User: The target is a HAD family hydrolase from an unclassified Streptomyces.

Target sequence: MSDTVAPITPITAKTRQVPRRAAFFDVGGTLVRRALWNEPGLAAYVRHAVAGDLMVLVSSSPLPVVAPLAARLGADEMLTCMRGRGKGYAARTLMREYGFDPADCSAYADEAADLALLTEVGNPVVVGDDPVLLRRARRSTWPVLGDD

Starting nanobody, numbered sequentially: QVQLVESGGGSVQAGGSLRLSCAASGSTLSDYIIGWFRQAPGKEREGVAALLGTTGIPYYADSVKGRFTVSLDNAKNTVYLQMNSLKPEDTALYYCAARPLSYTSDKYTFGFPYWGQGTQVTVSA

A model of the two together, with the target as the first chain:
Amino acid sequence: MSDTVAPITPITAKTRQVPRRAAFFDVGGTLVRRALWNEPGLAAYVRHAVAGDLMVLVSSSPLPVVAPLAARLGADEMLTCMRGRGKGYAARTLMREYGFDPADCSAYADEAADLALLTEVGNPVVVGDDPVLLRRARRSTWPVLGDD
Amino acid sequence: QVQLVESGGGSVQAGGSLRLSCAASGSTLSDYIIGWFRQAPGKEREGVAALLGTTGIPYYADSVKGRFTVSLDNAKNTVYLQMNSLKPEDTALYYCAARPLSYTSDKYTFGFPYWGQGTQVTVSA
């Protein structure tokens, strides 16, 4: 084993962990389904956290409902009280504020109403089995996370 | 603040196994996402496995899936990385790191602010 003192500084440098892209997670149906954790969604969430993405929860619910979930998940940002096209607009605004390229960002959602969010990023992922989203995923070659 | 100390690294021939340990003090690991990262010389650091402390749900990079297993022993406040079917490409300095599970827009730093010193894994052909 090499000496323990030499390599610590570059590895512990907090200032090197700057997000370059965002991962947007719609909450209902994507991370939580039928009042239970949705394991495929949570596995994706952990993957993006490890990749160093800015972890963003997107929800139609108000802050008091989303905040406890954000705390349990360690989210960086919350976009609350957002619906339909509002989710897309909010995601685009966040990406512009951080200077992220949308082509590098990801989004996870489970309902046709969330199509606006999915179309804002270069790496959209459909969760679950919404028929409209599944048809779009087939046509556009979007990955699908199932709870099969 | 949590402090992390890795152990269990060493040299092994391809096909062999090693188990890395990351003992934590100062805070309970179930309050974190705990990740294993590795960095080979001249390469960027990459995440290989992680665990959401509140649920136990793991993540594995494609390059290690099926070969590595991450686990948390809450009683010992220690996270493990079981590495099986090791390949020369797995040679790297391995680190454990912790990301707090508290919501705040002004976290210490983005990502994983707490890191161990690392343990070397060398896999010979």

Expert: All structures and outcomes here are computed, and none rests on a binding measurement.

User: What do the nanobody replacements Pro100→Tyr and Phe112→Ser do in CDR3?

Expert: Computed binding goes down sharply. Phe112 lies against target Val50 and makes a backbone hydrogen bond to Gln17, while Pro100 only grazes Gly74. The candidate has no reliable pose, and either replacement could be responsible.

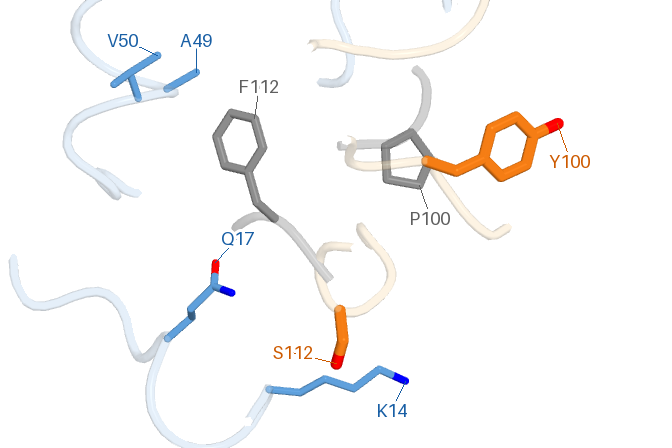
Pro100→Tyr and Phe112→Ser, overlaid on the earlier pose near Gln17 and Val50, with old side chains gray, new ones orange and target residues blue. The close-ups each come from a single predicted structure, whose polar contacts are dashed; the text follows the consensus of the predictions, so the two can differ.

User: What about Tyr59→Trp in CDR2 with Thr109→Val in CDR3?

Expert: Computed binding holds about level. Tryptophan covers the same target helix residues as tyrosine, Val46, Arg47 and Val50, so either ring seems to fit. Position 109 makes no lasting contact either way.

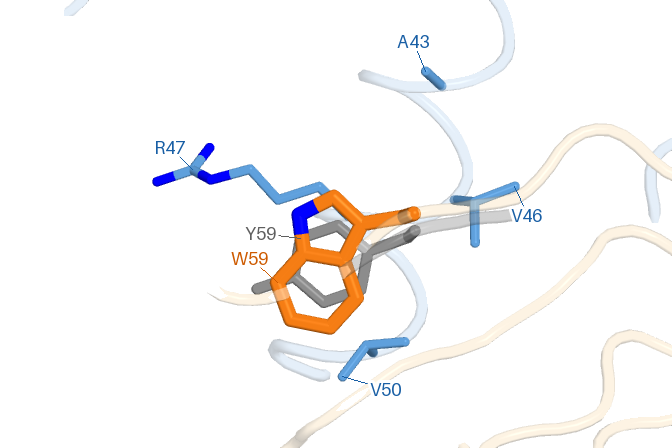
Tyr59→Trp beside target Val46, Arg47 and Val50.

User: And Ile57→Ser in CDR2 with Thr104→His in CDR3?

Expert: This candidate is about as likely to bind, by the model. Isoleucine rests on target Glu39, Leu42 and Ala43. Serine keeps Leu42 and hydrogen-bonds to Glu39, perhaps offsetting the lost packing. Position 104 stays marginal.

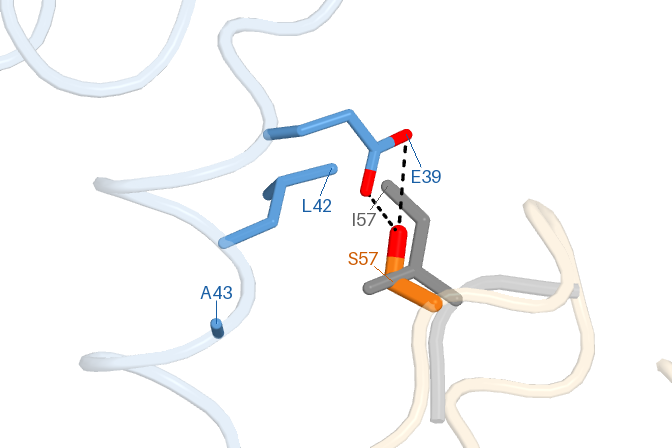
Ile57→Ser beside target Glu39, Leu42 and Ala43.

User: How do Leu101→Phe and Tyr103→Met fare in CDR3?

Expert: They make the nanobody far less likely to bind, by the model. Phe101 adds target Arg72 to leucine's contact with Leu73, but Met103 keeps only Met78, losing Ala70 and Ala71. A flexible chain may cover this patch less well than a ring, though neither replacement is tested alone.

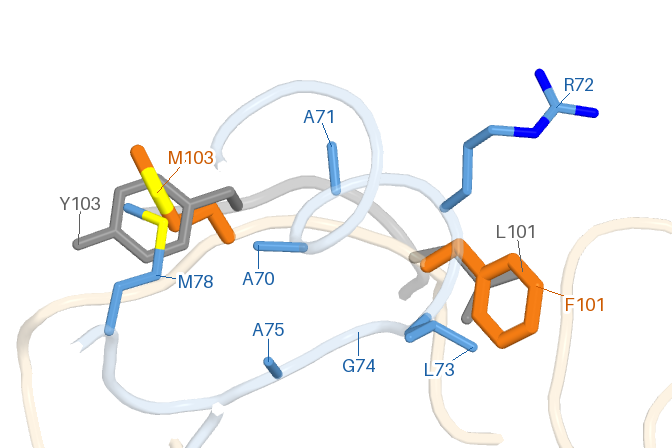
Leu101→Phe and Tyr103→Met near target Ala70, Ala71, Arg72, Leu73 and Met78.

User: What happens with Pro58→Val in CDR2?

Expert: Computed binding goes up, and this becomes the running best. Proline barely reaches target Ala43 and valine has no stable contact, so the effect looks indirect. Removing proline's backbone constraint may let the loop resettle: binder Leu52 now meets target Val46, binder Thr54 hydrogen-bonds to the Arg72 backbone, and binder Leu101 reaches Gly74.

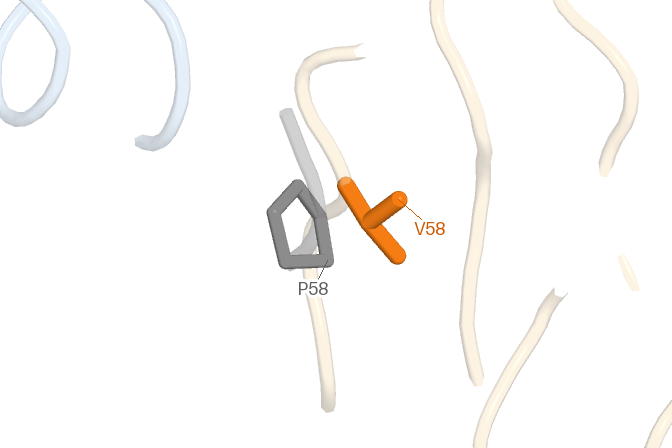
Pro58→Val, with no target residue close enough to draw.

User: What does Phe110→Tyr do in CDR3?

Expert: It leaves computed binding essentially unchanged. Both rings sit on target Pro19, Leu54 and Asp76. The hydroxyl adds a hydrogen bond to target Tyr98, with no evident benefit.

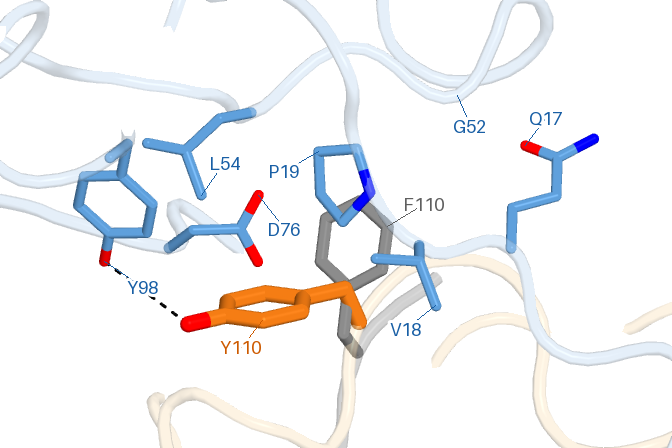
Phe110→Tyr among target Pro19, Leu54, Asp76 and Tyr98.

User: And Tyr59→Arg?

Expert: Computed binding goes down steeply, and no dependable pose emerges. Arginine probably suits this site poorly because it takes a ring off target Val46 and Val50 and brings positive charge toward Arg47.

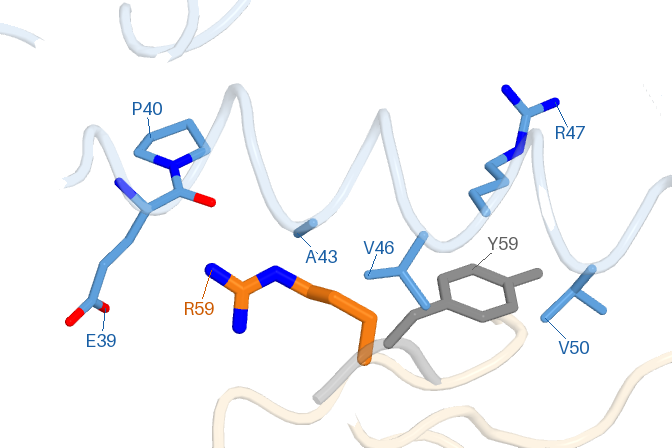
Tyr59→Arg, overlaid on the earlier pose near target Val46, Arg47 and Val50.

User: Does Tyr108→Phe in CDR3 matter?

Expert: Computed binding hardly moves. The pose shifts, but either ring only brushes target Arg16, so the hydroxyl appears dispensable.

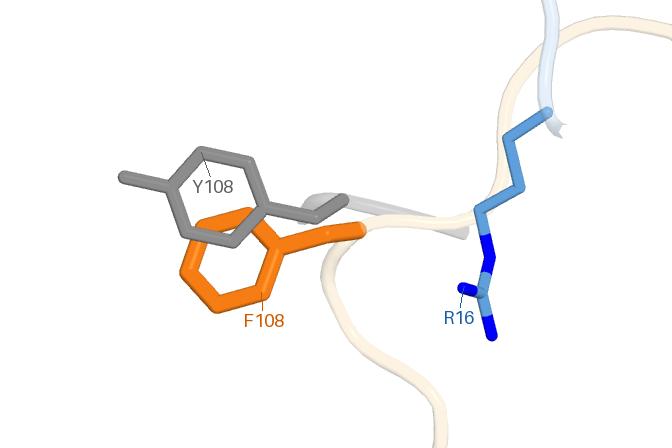
Tyr108→Phe near target Arg16.

User: How about Thr55→Ile in CDR2 with Leu101→His?

Expert: The candidate is less likely to bind, by the model. Ile55 keeps target Trp37 and adds Leu42. His101 stays on Arg72 and hydrogen-bonds to its backbone, but gives up leucine's contacts with Leu73 and Gly74. That lost packing may be the cost, though the two effects cannot be separated.

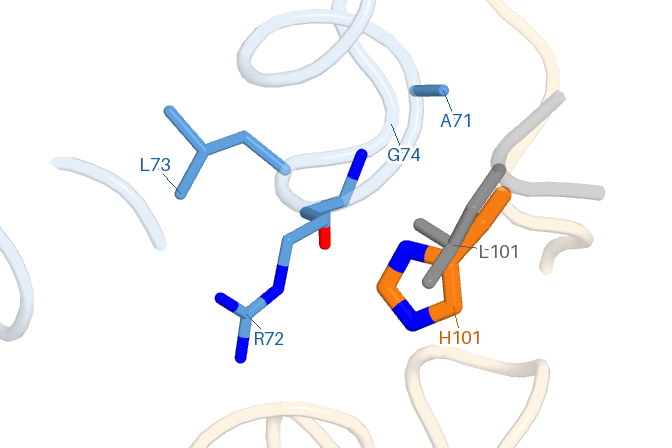
Leu101→His beside target Arg72, Leu73 and Gly74.

User: What if Ile57→Glu accompanies Phe110→Tyr?

Expert: Computed binding goes down. Glu57 still touches target Leu42 and Ala43 but puts a negative charge near Glu39. Tyr110 keeps the ring's packing and is neutral alone, so charge repulsion is the likelier cause.

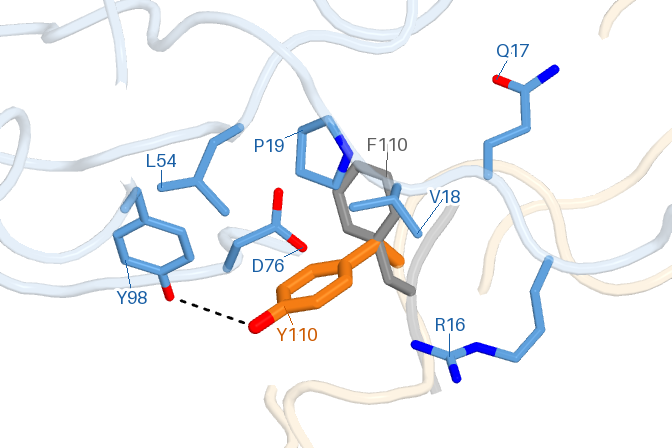
Phe110→Tyr near target Pro19, Leu54, Asp76 and Tyr98.

User: What comes of Ser102→Val and Tyr103→Phe in CDR3?

Expert: The nanobody is more likely to bind, by the model, and both replacements join the running best. Tyr103 has no persistent contact in the preceding pose, whereas Phe103 settles across target Ala70, Ala71 and Ala75 through Met78, a patch whose alanines and methionine should suit a nonpolar ring. Val102 turns serine's faint touch on Ala71 into a hydrogen bond between backbones. Either or both may drive the gain.

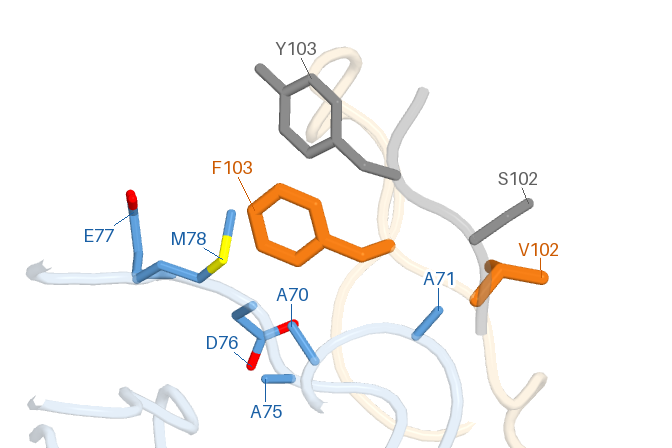
Ser102→Val and Tyr103→Phe against target Ala70, Ala71, Asp76 and Met78.

User: And Tyr114→Asp, at the end of CDR3?

Expert: Computed binding stays much the same. Tyrosine has no regular contact and aspartate only skims target Ala13, so this position seems peripheral.

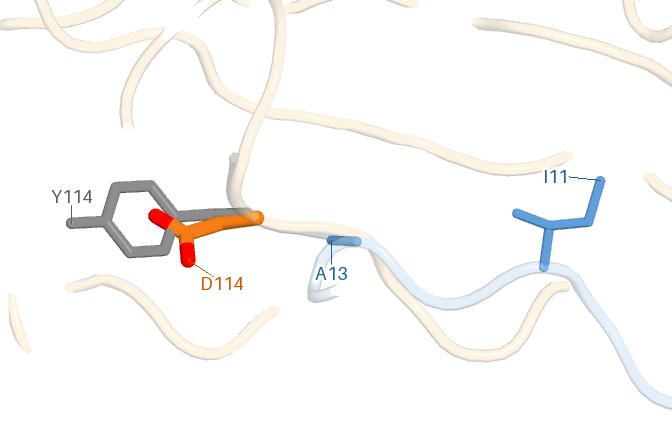
Tyr114→Asp near target Ile11 and Ala13.

User: What about Phe103→Tyr, Lys107→Glu and Phe110→Ile together?

Expert: Computed binding goes down. Tyr103 slips off its patch, Glu107 loses lysine's light contact with target Asp76 and Glu77, and Ile110 keeps Pro19 but not Leu54 or Asp76. Reduced packing and an acid facing acidic residues could both contribute.

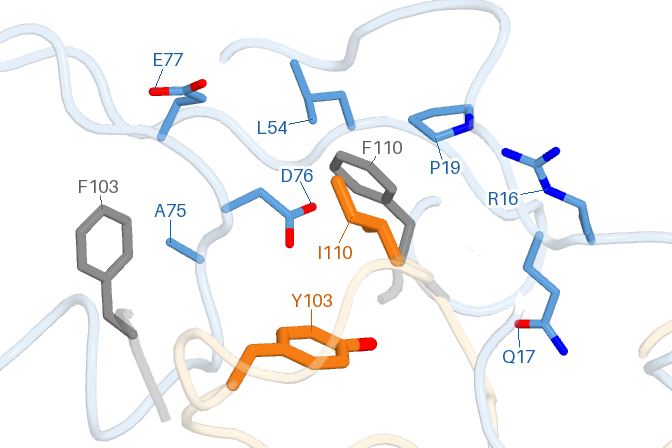
Phe103→Tyr and Phe110→Ile near target Pro19, Leu54, Asp76 and Glu77.

User: How do the binder's Thr54→Ser, Thr109→Lys and Gly111→Pro fare?

Expert: This candidate is more likely to bind, by the model, and becomes the running best. Ser54 keeps the hydrogen bond to the target's Arg72 backbone, adds another from its own backbone, and packs against that residue. Unlike threonine, Lys109 reaches target Pro19, Leu54 and Asp76, hydrogen-bonding to the Asp76 backbone, while binder Phe110 moves toward Arg16 and Val18. Pro111 lies on target Pro19 and Gly52, where glycine only grazed Gln17, and may stiffen the loop. No single replacement can take the credit.

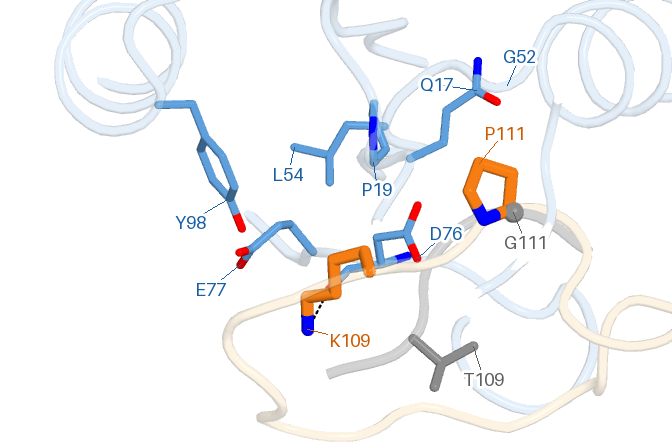
Thr109→Lys and Gly111→Pro beside target Pro19, Gly52, Leu54 and Asp76.

User: What do Ile57→Val and Phe103→Tyr do?

Expert: They leave computed binding about where it is. Val57 loses target Glu39 but retains Leu42 and Ala43. Tyr103 holds all of phenylalanine's contacts except Ala75, so either ring apparently serves in this setting.

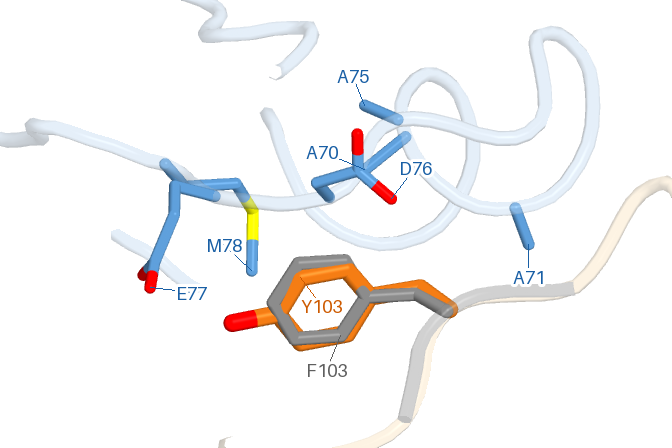
Phe103→Tyr over target Ala70, Ala71, Asp76 and Met78.

User: And the binder's Ala50→Gly in CDR2?

Expert: By the model, it is no more or less likely to bind. Both residues sit at the fringe of target Val46 and Val50, so the methyl group probably adds little.

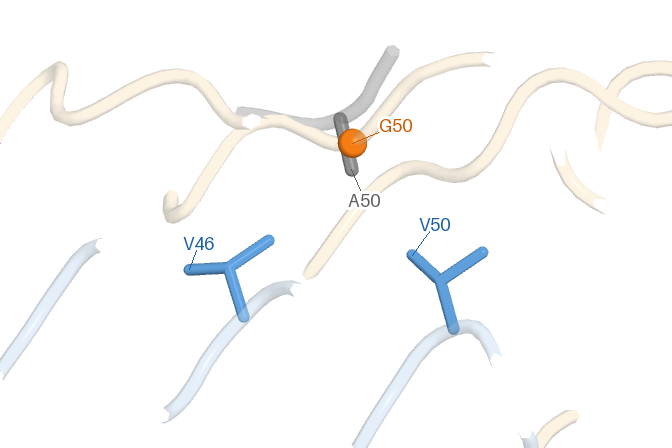
Ala50→Gly near target Val46 and Val50.

User: What does Thr55→Gly do?

Expert: Computed binding goes down. Glycine loses threonine's contact with target Trp37. Binder Leu52 also leaves Val46, and binder Ser54 loses both hydrogen bonds to Arg72, suggesting that threonine helps hold CDR2 in shape.

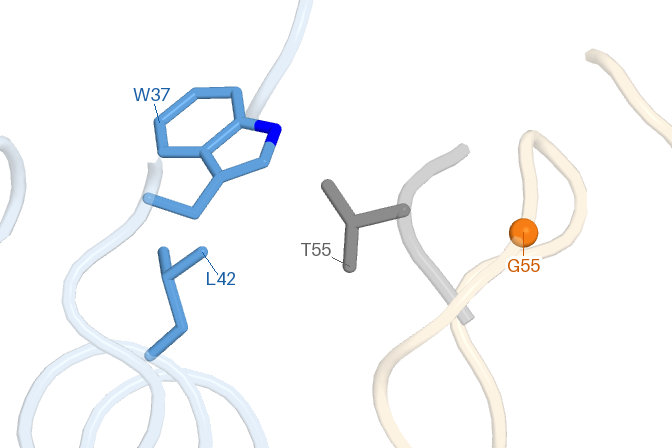
Thr55→Gly near target Trp37 and Leu42.

User: How about Tyr59→Gln with Thr104→Val?

Expert: The candidate is much less likely to bind, by the model. Gln59 touches target Ala43 and Val46 and hydrogen-bonds to Arg47, but leaves Val50. Position 104 remains marginal near Asp76. Losing the ring is the likelier cause, consistent with the results for arginine and tryptophan at 59.

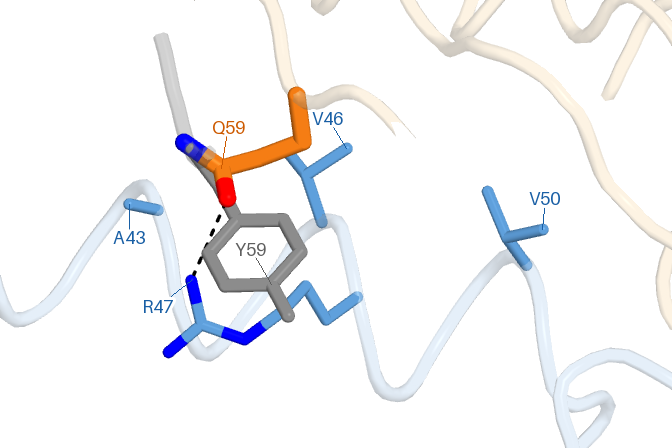
Tyr59→Gln beside target Ala43, Val46, Arg47 and Val50.

User: Which design comes out best, and what does this target want?

Expert: The best carries Thr54→Ser, Pro58→Val, Ser102→Val, Tyr103→Phe, Thr109→Lys and Gly111→Pro. By the model, it is far more likely to bind than the starting nanobody.

Final sequence: QVQLVESGGGSVQAGGSLRLSCAASGSTLSDYIIGWFRQAPGKEREGVAALLGSTGIVYYADSVKGRFTVSLDNAKNTVYLQMNSLKPEDTALYYCAARPLVFTSDKYKFPFPYWGQGTQVTVSA

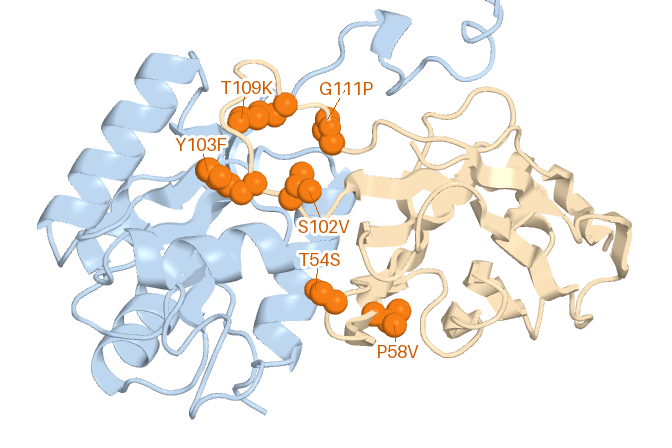
The final complex, with the target pale blue, the binder pale orange and side chains that differ from the start as orange spheres.

In CDR2, the predictions favor an aromatic ring at binder position 59, over target Val46, Arg47 and Val50. They also favor an uncharged residue at 57 near Glu39, threonine over glycine at 55 against Trp37, and valine over proline at 58. Binder Ser54 supplies hydrogen bonds to Arg72.

In CDR3, they favor leucine at 101 against target Leu73, and Val102 with a ring at 103 over Ala70, Ala71 and Met78. Lys109, Phe110 and Pro111 together cover the region around target Val18, Pro19 and Asp76. Binder Arg99, which forms a salt bridge to Asp76 in the starting and final designs, is never varied. Binder Phe37 and Phe112 both rest on target Val50.

The predictions argue against arginine or glutamine at 59, an acid beside target Glu39, and glycine at 55. An added hydrogen bond is no assurance of better computed binding, especially when it comes at the expense of nonpolar packing.